The starting design is a 63-residue minibinder whose three helices sit against a phosphotransferase from Pseudomonadota. All structures and binding effects described here are computed, not measured.

Target sequence: MVSAGVALSDLHRQTRLTKLAPSRELLSEARDKQTLAMIAERSPRLADDISKSLSLLLGAGASQSIGPTGLCHGDVRPMNMRVQDERVTFFDFDDCGRGPQWLDVAAMVLWLELTADDHVGALWKAFLTGYGVDENESFFYFVCRMVAGHQLRILRFLFDYCELDGALWADVLTQAKTTVSKAAHRQLRVFVS

Starting binder sequence: MTRKEAEFVVAFLLNYLKQLIKAYRANPGDEDLKDRIEKLVKIIRKILERFNISSEDLEEVLQ

Computed backbone of the complex, before any changes:
């Protein structure tokens, strides 16, 4: 993970404030509202809980920096990395674009939260050691907000492409609400383990 | 919708599946849990097929 952090830091530093590419669209408030309406059709209570957590993140982050702008890879995950001689190289830039570079950090956080075992905190700390960021309030609010947004994108995919029954929806929405709530309070496993 | 988004969704659903299997092992007579597990496996399989994702691809990512 340290080498992955170094590789991402090098990519971001080399592309910061450079040649403009079309801006990567941030998660929009309108799209989030549509997804919350779809959740509310299943459970008004869970939609309300998720909305309150999102409001906390948006309110707390309103005066915060969004960090450096430059090229974002757009799909930071272990499968888009190749380790060679203890160096990590990124590939598959199909989703790349100009935007807040901490978006790539947020994607790594969600992936670790979903897939990593009991060592998730250690993997995260190793990644940050390589990436080299000041873990200030702006960093955490931005990352947590984007994690919550990625969770909503997962739910939107399920609404659009899958046929879950009521029992599965109840479990899935409860898990999503838990992730968003933990993000709003900086309590993701990645941060506290 | 991209294959990469589908892989995140599968990771989410696999985490949920692990929780269901754990709950079922603690209560093997629970037919509702068994039914949920079977339905969830079918959903995951359909996503993998629709987006041409192999289990080897997921194993590389999960290490």
């Amino acid at each position: 993970m340290v080498s992955a952090g170094v590789a991402l830091s090098d990519l971001h530093r080399q592309t910061r404030l450079t040649k403009l590419a079309p801006s990567r669209e941030l998660l929009s408030e309108a799209r989030d509202k549509q997804t919350l309406a779809m959740i509310a059709e299943r459970s008004p209570r869970l939609a309300d809980d998720i909305s309150k957590s999102l409001s906390l993140l948006l309110g707390a982050g309103a005066s915060q920096s969004i960090g450096p702008t430059g090229l974002c890879h757009g799909d930071v995950r272990p499968m888009n990395m190749r380790v060679q001689d203890e160096r990590v190289t990124f590939f598959d830039f199909d989703d790349c674009g100009r935007g807040p570079q901490w978006l790539d950090v947020a994607a790594m956080v969600l992936w670790l939260e979903l897939t990593a075992d009991d060592h998730v905190g250690a993997l995260w700390k190793a990644f940050l050691t390589g990436y080299g960021v000041d873990e200030n309030e702006s960093f955490f609010y931005f990352v947590c907000r984007m994690v919550a947004g990625h969770q909503l994108r997962i739910l939107r995919f399920l609404f659009d492409y899958c046929e879950l029954d009521g029992a599965l929806w109840a479990d899935v929405l409860t898990q999503a609400k838990t992730t968003v709530s933990k993000a709003a309070h900086r309590q993701l496993r990645v941060f506290v383990s | 919708m991209t294959r990469k988004e589908a892989e995140f969704v599968v990771a989410f659903l696999l985490n949920y599946l692990k929780q269901l299997i754990k709950a079922y092992r603690a209560n093997p007579g629970d037919e509702d849990l068994k039914d949920r597990i079977e339905k969830l496996v079918k959903i995951i399989r359909k996503i993998l097929e629709r987006f041409n994702i192999s289990s080897e691809d997921l194993e590389e990512v999960l290490q």

Binder helix 1 lays F8, V9, F12, L13 and Y16 along a hydrophobic surface that includes target W111, I154, L158 and V172, while binder K4 pairs with target D75, D92 and D95. Helix 2 covers target F157, Y161 and C162 and forms salt bridges to D165 and D171. Helix 3 makes little contact. Throughout, positions up to 63 are the binder's, and higher numbers are the target's. Each trial mutates the incumbent, the best design so far.

Trial 1 changes I to V at position 47, in helix 2. Predicted binding after this mutation is about unchanged. The shorter valine still rests on target F157 but no longer reaches C162, a contact that seems dispensable. The starting design remains the incumbent.

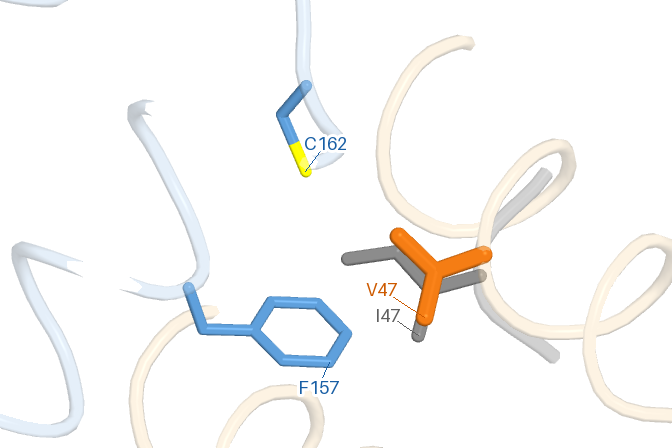
I to V at position 47, with the old side chain gray, the new one orange, and target F157 and C162 blue. Here and below, any dashes link polar atoms that lie close in one sampled model; some don't hold up in repeat predictions, and the text doesn't count them.

Trial 2, E to Y at position 5 with Q to M at position 19, appears neutral in the model. Both lie in helix 1. E5 only grazes target F157, whereas tyrosine hydrogen-bonds to H150 and lies against R153 and I154. Position 19 brushes Q175 either way. Binder K4 loses its salt bridges to D75 and D95, perhaps offsetting the gain. Neither mutation is kept.

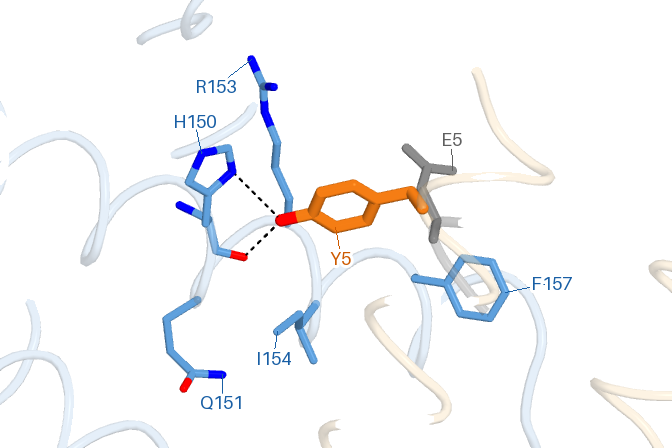
E to Y at position 5, with target H150, R153, I154 and F157.

Trial 3 changes N to R at position 15, in helix 1, and the prediction is an improvement. Asparagine hardly reaches the target. Arginine forms a salt bridge with E113, lies along L114 and hydrogen-bonds to T179, so its long stem and charged tip seem to suit this mixed surface. Binder Q19 also gains a hydrogen bond to Q175. R15 is carried forward.

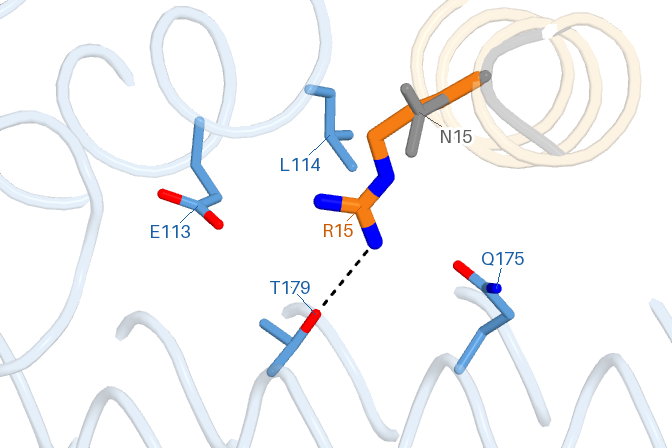
N to R at position 15, with target E113, L114, Q175 and T179.

Trial 4 combines M to S at position 1 with R to K at position 36. When the pair is modeled, the complex is stabilized. At the binder's N-terminus, methionine's contacts with target F157 and Y161 give way to a backbone hydrogen bond to D95, and binder T2 settles on Y161. In helix 2, lysine preserves arginine's contact with L168 and salt bridge to D171. Neither mutation is tested alone, so the credit cannot be divided. Both join the incumbent.

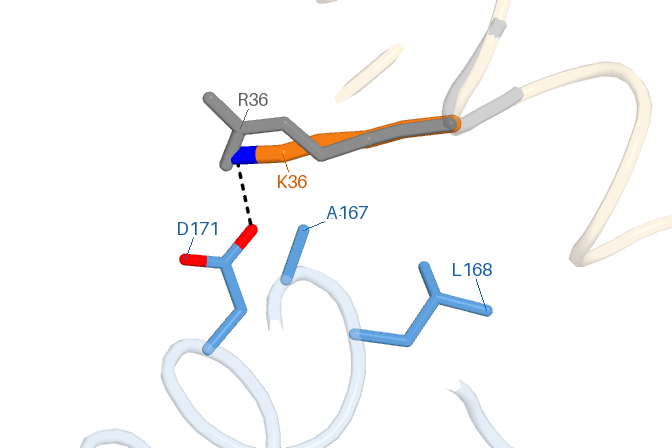
R to K at position 36, with target A167, L168 and D171.

Trial 5, E to R at position 7 with N to D at position 27, is expected to leave binding much as it is. Reversing the charge in helix 1 trades a salt bridge with target R77 for one with D75, while placing two arginines close together. Position 27, in a loop, makes no lasting target contact. The incumbent stays.

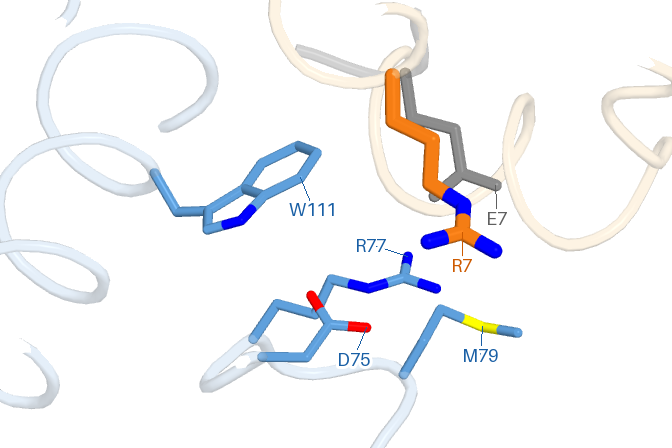
E to R at position 7, with target D75, R77, M79 and W111.

Trial 6 changes K to Y at position 4, A to F at position 11 and K to Y at position 36. The computed verdict is strongly destabilizing. Y4 hydrogen-bonds to target W111 but gives up the aspartate salt bridges. The bulkier F11 keeps W111 and exchanges L114 for M79 and T115. Y36 touches A167 instead of L168 and D171. Lost charge pairing and added bulk are both plausible causes, and all three mutations are dropped.

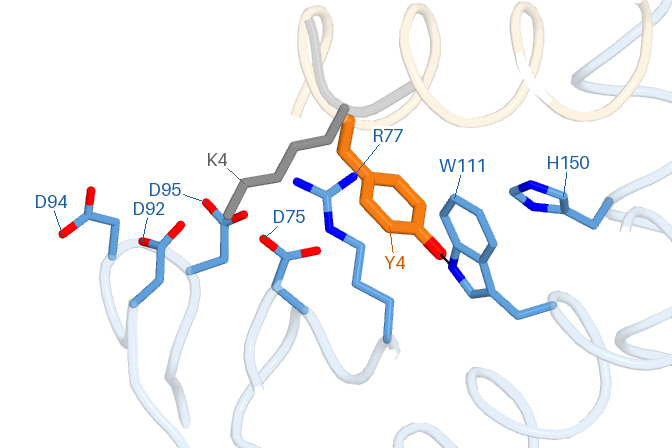
K to Y at position 4, with target D75, R77, D92, D95 and W111.

Trial 7 changes F to Y at position 8, in helix 1. Predicted binding afterward is essentially the same. The ring stays against target R77, L110 and W111 but loses H150 and I154. The added hydroxyl finds no hydrogen-bond partner on the target, and F8 is retained.

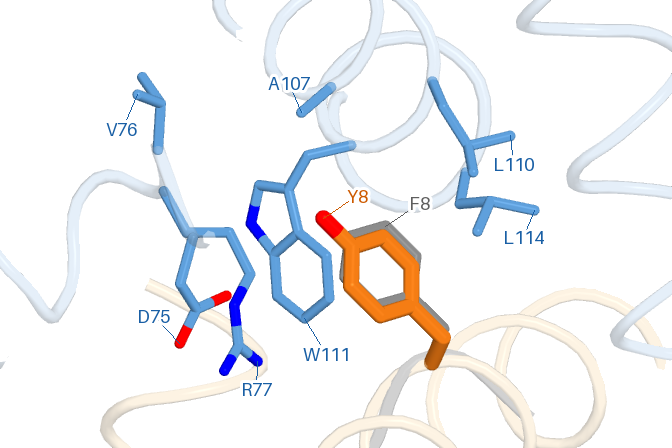
F to Y at position 8, with target R77, L110 and W111.

Trial 8 brings together F to L at position 8, K to P at position 36 and K to R at position 39. In the model, the set appears to compromise binding severely. L8 keeps much of the hydrophobic contact, and R39 preserves the salt bridge to target D165. P36 loses the bridge to D171 and scarcely meets L168. Proline also lacks the backbone amide hydrogen that a helix relies on, making it the likeliest culprit. The incumbent stands.

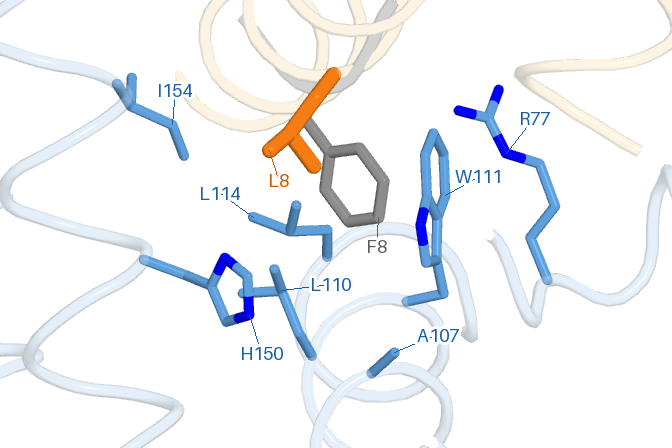
F to L at position 8, with target L110, W111, H150 and I154.

Trial 9, with L to W at position 13, Y to R at position 16 and R to E at position 50, is expected to weaken binding greatly. W13 extends beyond target L158 to L164 and V172. R16 pairs with D171 but forfeits tyrosine's packing against L168, V172 and Q175, and E50, in helix 2, nearly leaves Y161. Lost packing or crowding by tryptophan could be responsible. None is kept.

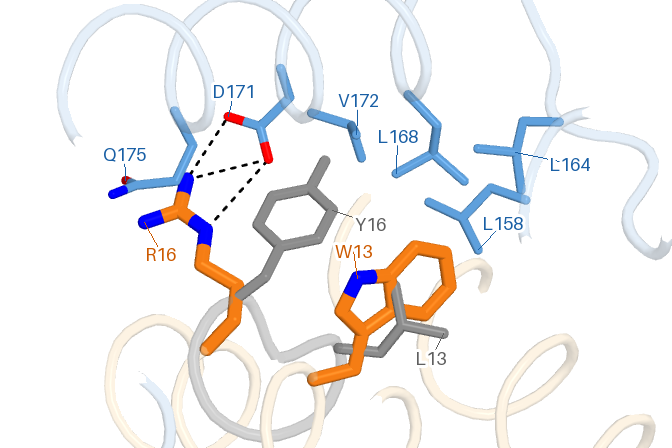
Y to R at position 16 and L to W at position 13, with target L158, L168, D171 and V172.

Trial 10 pairs E to R at position 7 with F to Y at position 8. When both are modeled, the complex is about as stable as before. R7 again switches from target R77 to D75, which binder K4 stops pairing with, and Y8 holds only L110 and W111. A new salt bridge from binder D57 to R77 may compensate. The incumbent is unchanged.

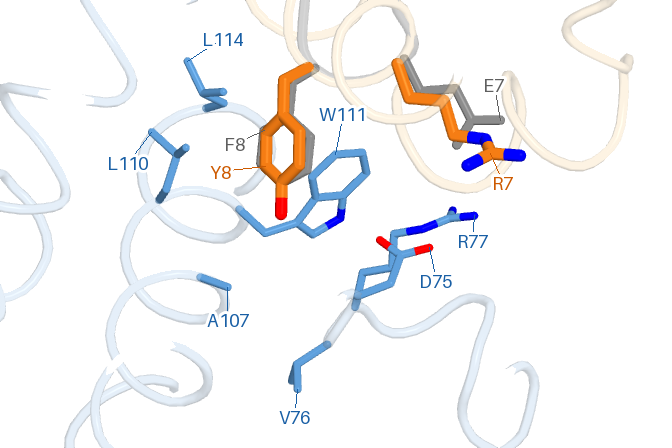
F to Y at position 8 and E to R at position 7, with target D75, R77, L110 and W111.

Trial 11, E to R at position 7 alone, is expected to leave binding roughly as is. Binder R7 and D57 gain salt bridges to target D75 and R77 respectively, while E7's bridge disappears and K4 loses those to D75 and D92. The charges seem to swap partners without net benefit, and E7 stays.

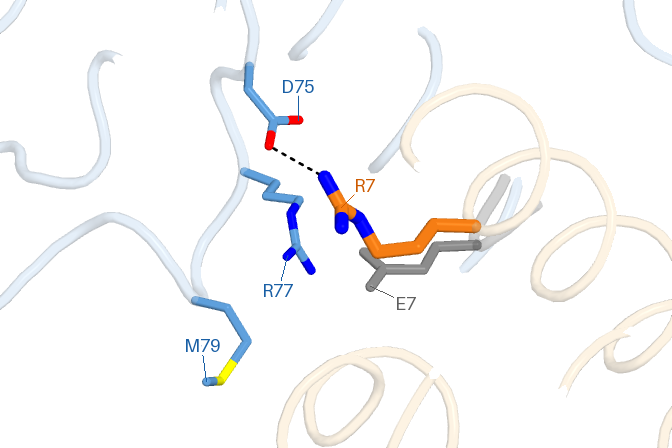
E to R at position 7, with target D75, R77 and M79.

Trial 12 changes R to K at position 15 and L to G at position 20. The predicted verdict is a large loss of binding. Lysine keeps arginine's contacts with target L114 and the E113 backbone but comes near the positive R189. L20 only skims D171, so glycine removes little interface, though its flexibility may undermine helix 1. Repulsion and a looser helix cannot be told apart here, and both mutations are discarded.

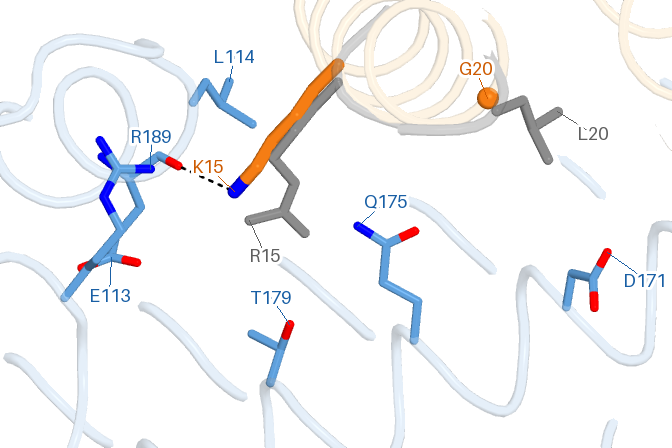
R to K at position 15 and L to G at position 20, with target E113, L114, D171 and R189.

Trial 13 changes only F to L at position 8, after which predicted binding is about unchanged. Leucine lets go of target R77 and H150 but keeps L110, W111 and I154, which apparently suffices. This points to the helix 2 mutations as the trouble in trial 8. The incumbent keeps F8.

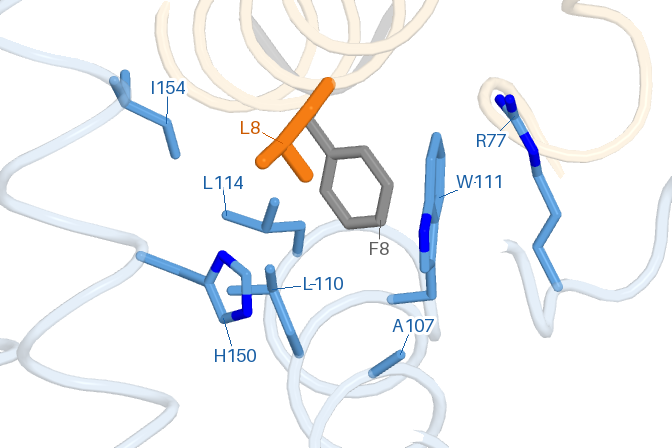
F to L at position 8, with target R77, L110, W111, H150 and I154.

Trial 14 combines K to N at position 4, F to N at position 12 and R to M at position 15, and appears neutral in the model. N4 touches target D94 and D95 without salt bridges. N12 retains only I154 from phenylalanine's broad footprint. M15 loses the hydrogen bond to E113 and lies on W111, L114 and T115. The contacts do not explain why so much loss costs so little. The set is not adopted.

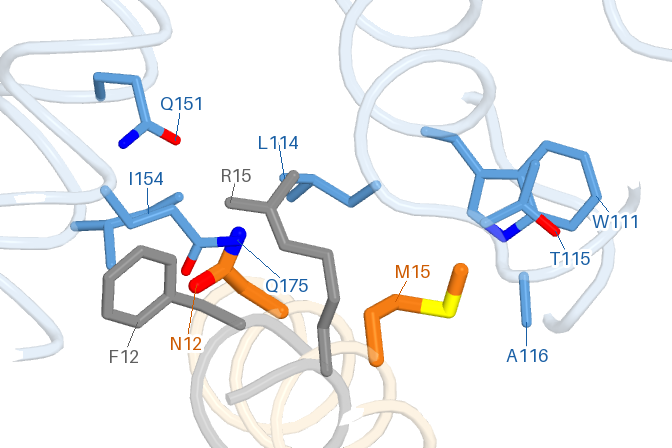
F to N at position 12 and R to M at position 15, with target W111, L114, T115 and I154.

Trial 15 changes T to I at position 2, K to Q at position 4 and I to V at position 21, all in helix 1. In sum, the prediction is an improvement. I2 adds target F157 to threonine's contact with Y161, a natural setting for a nonpolar side chain. Q4 replaces the salt bridges with hydrogen bonds to D75 and the G74 backbone. Position 21 stays off the interface, and binder R15 regains a salt bridge to E113 lost in trial 4. No single mutation can be credited, and all three are kept.

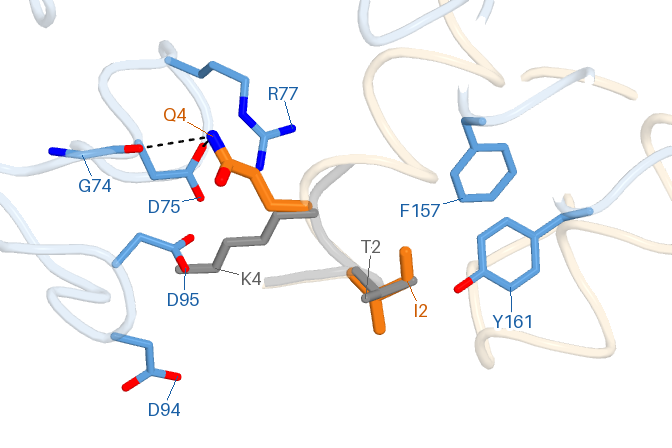
K to Q at position 4 and T to I at position 2, with target G74, D75, F157 and Y161.

The best design carries the mutations of trials 3, 4 and 15 and is predicted to bind far better than the start, with a confidently modeled interface.

Final binder sequence: SIRQEAEFVVAFLLRYLKQLVKAYRANPGDEDLKDKIEKLVKIIRKILERFNISSEDLEEVLQ

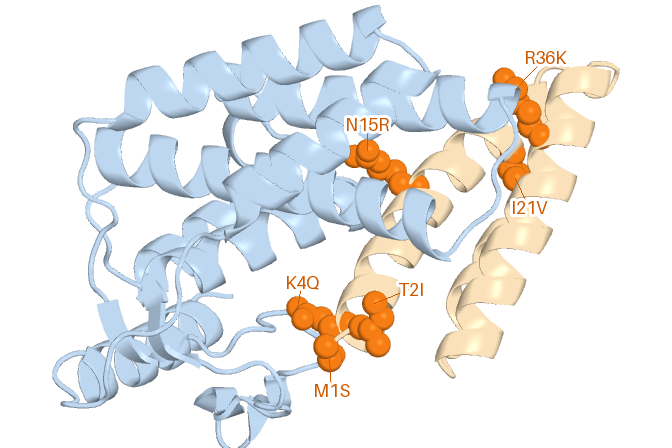
The final complex, with the target pale blue, the binder pale orange, and side chains that differ from the start as orange spheres.

Against this target, the predictions favor a hydrophobic stripe at binder positions 8, 9, 12, 13 and 16, with nonpolar residues at 2, 43, 47 and 51 covering target F157, Y161 and C162. Position 8 accepts F, Y or L, position 47 accepts I or V, and even F12 is replaceable in one combination. Around this core, they favor arginine at 15, the only gain isolated to one mutation, and positive side chains at 36 and 39 facing target D171 and D165. Position 4 can be polar without being charged, and position 7 takes either charge. With the caution due to mutations tested only in groups, they disfavor proline or glycine within the helices, aromatic bulk at 4, 11, 13 and 36, and giving up the packing of binder Y16 and R50.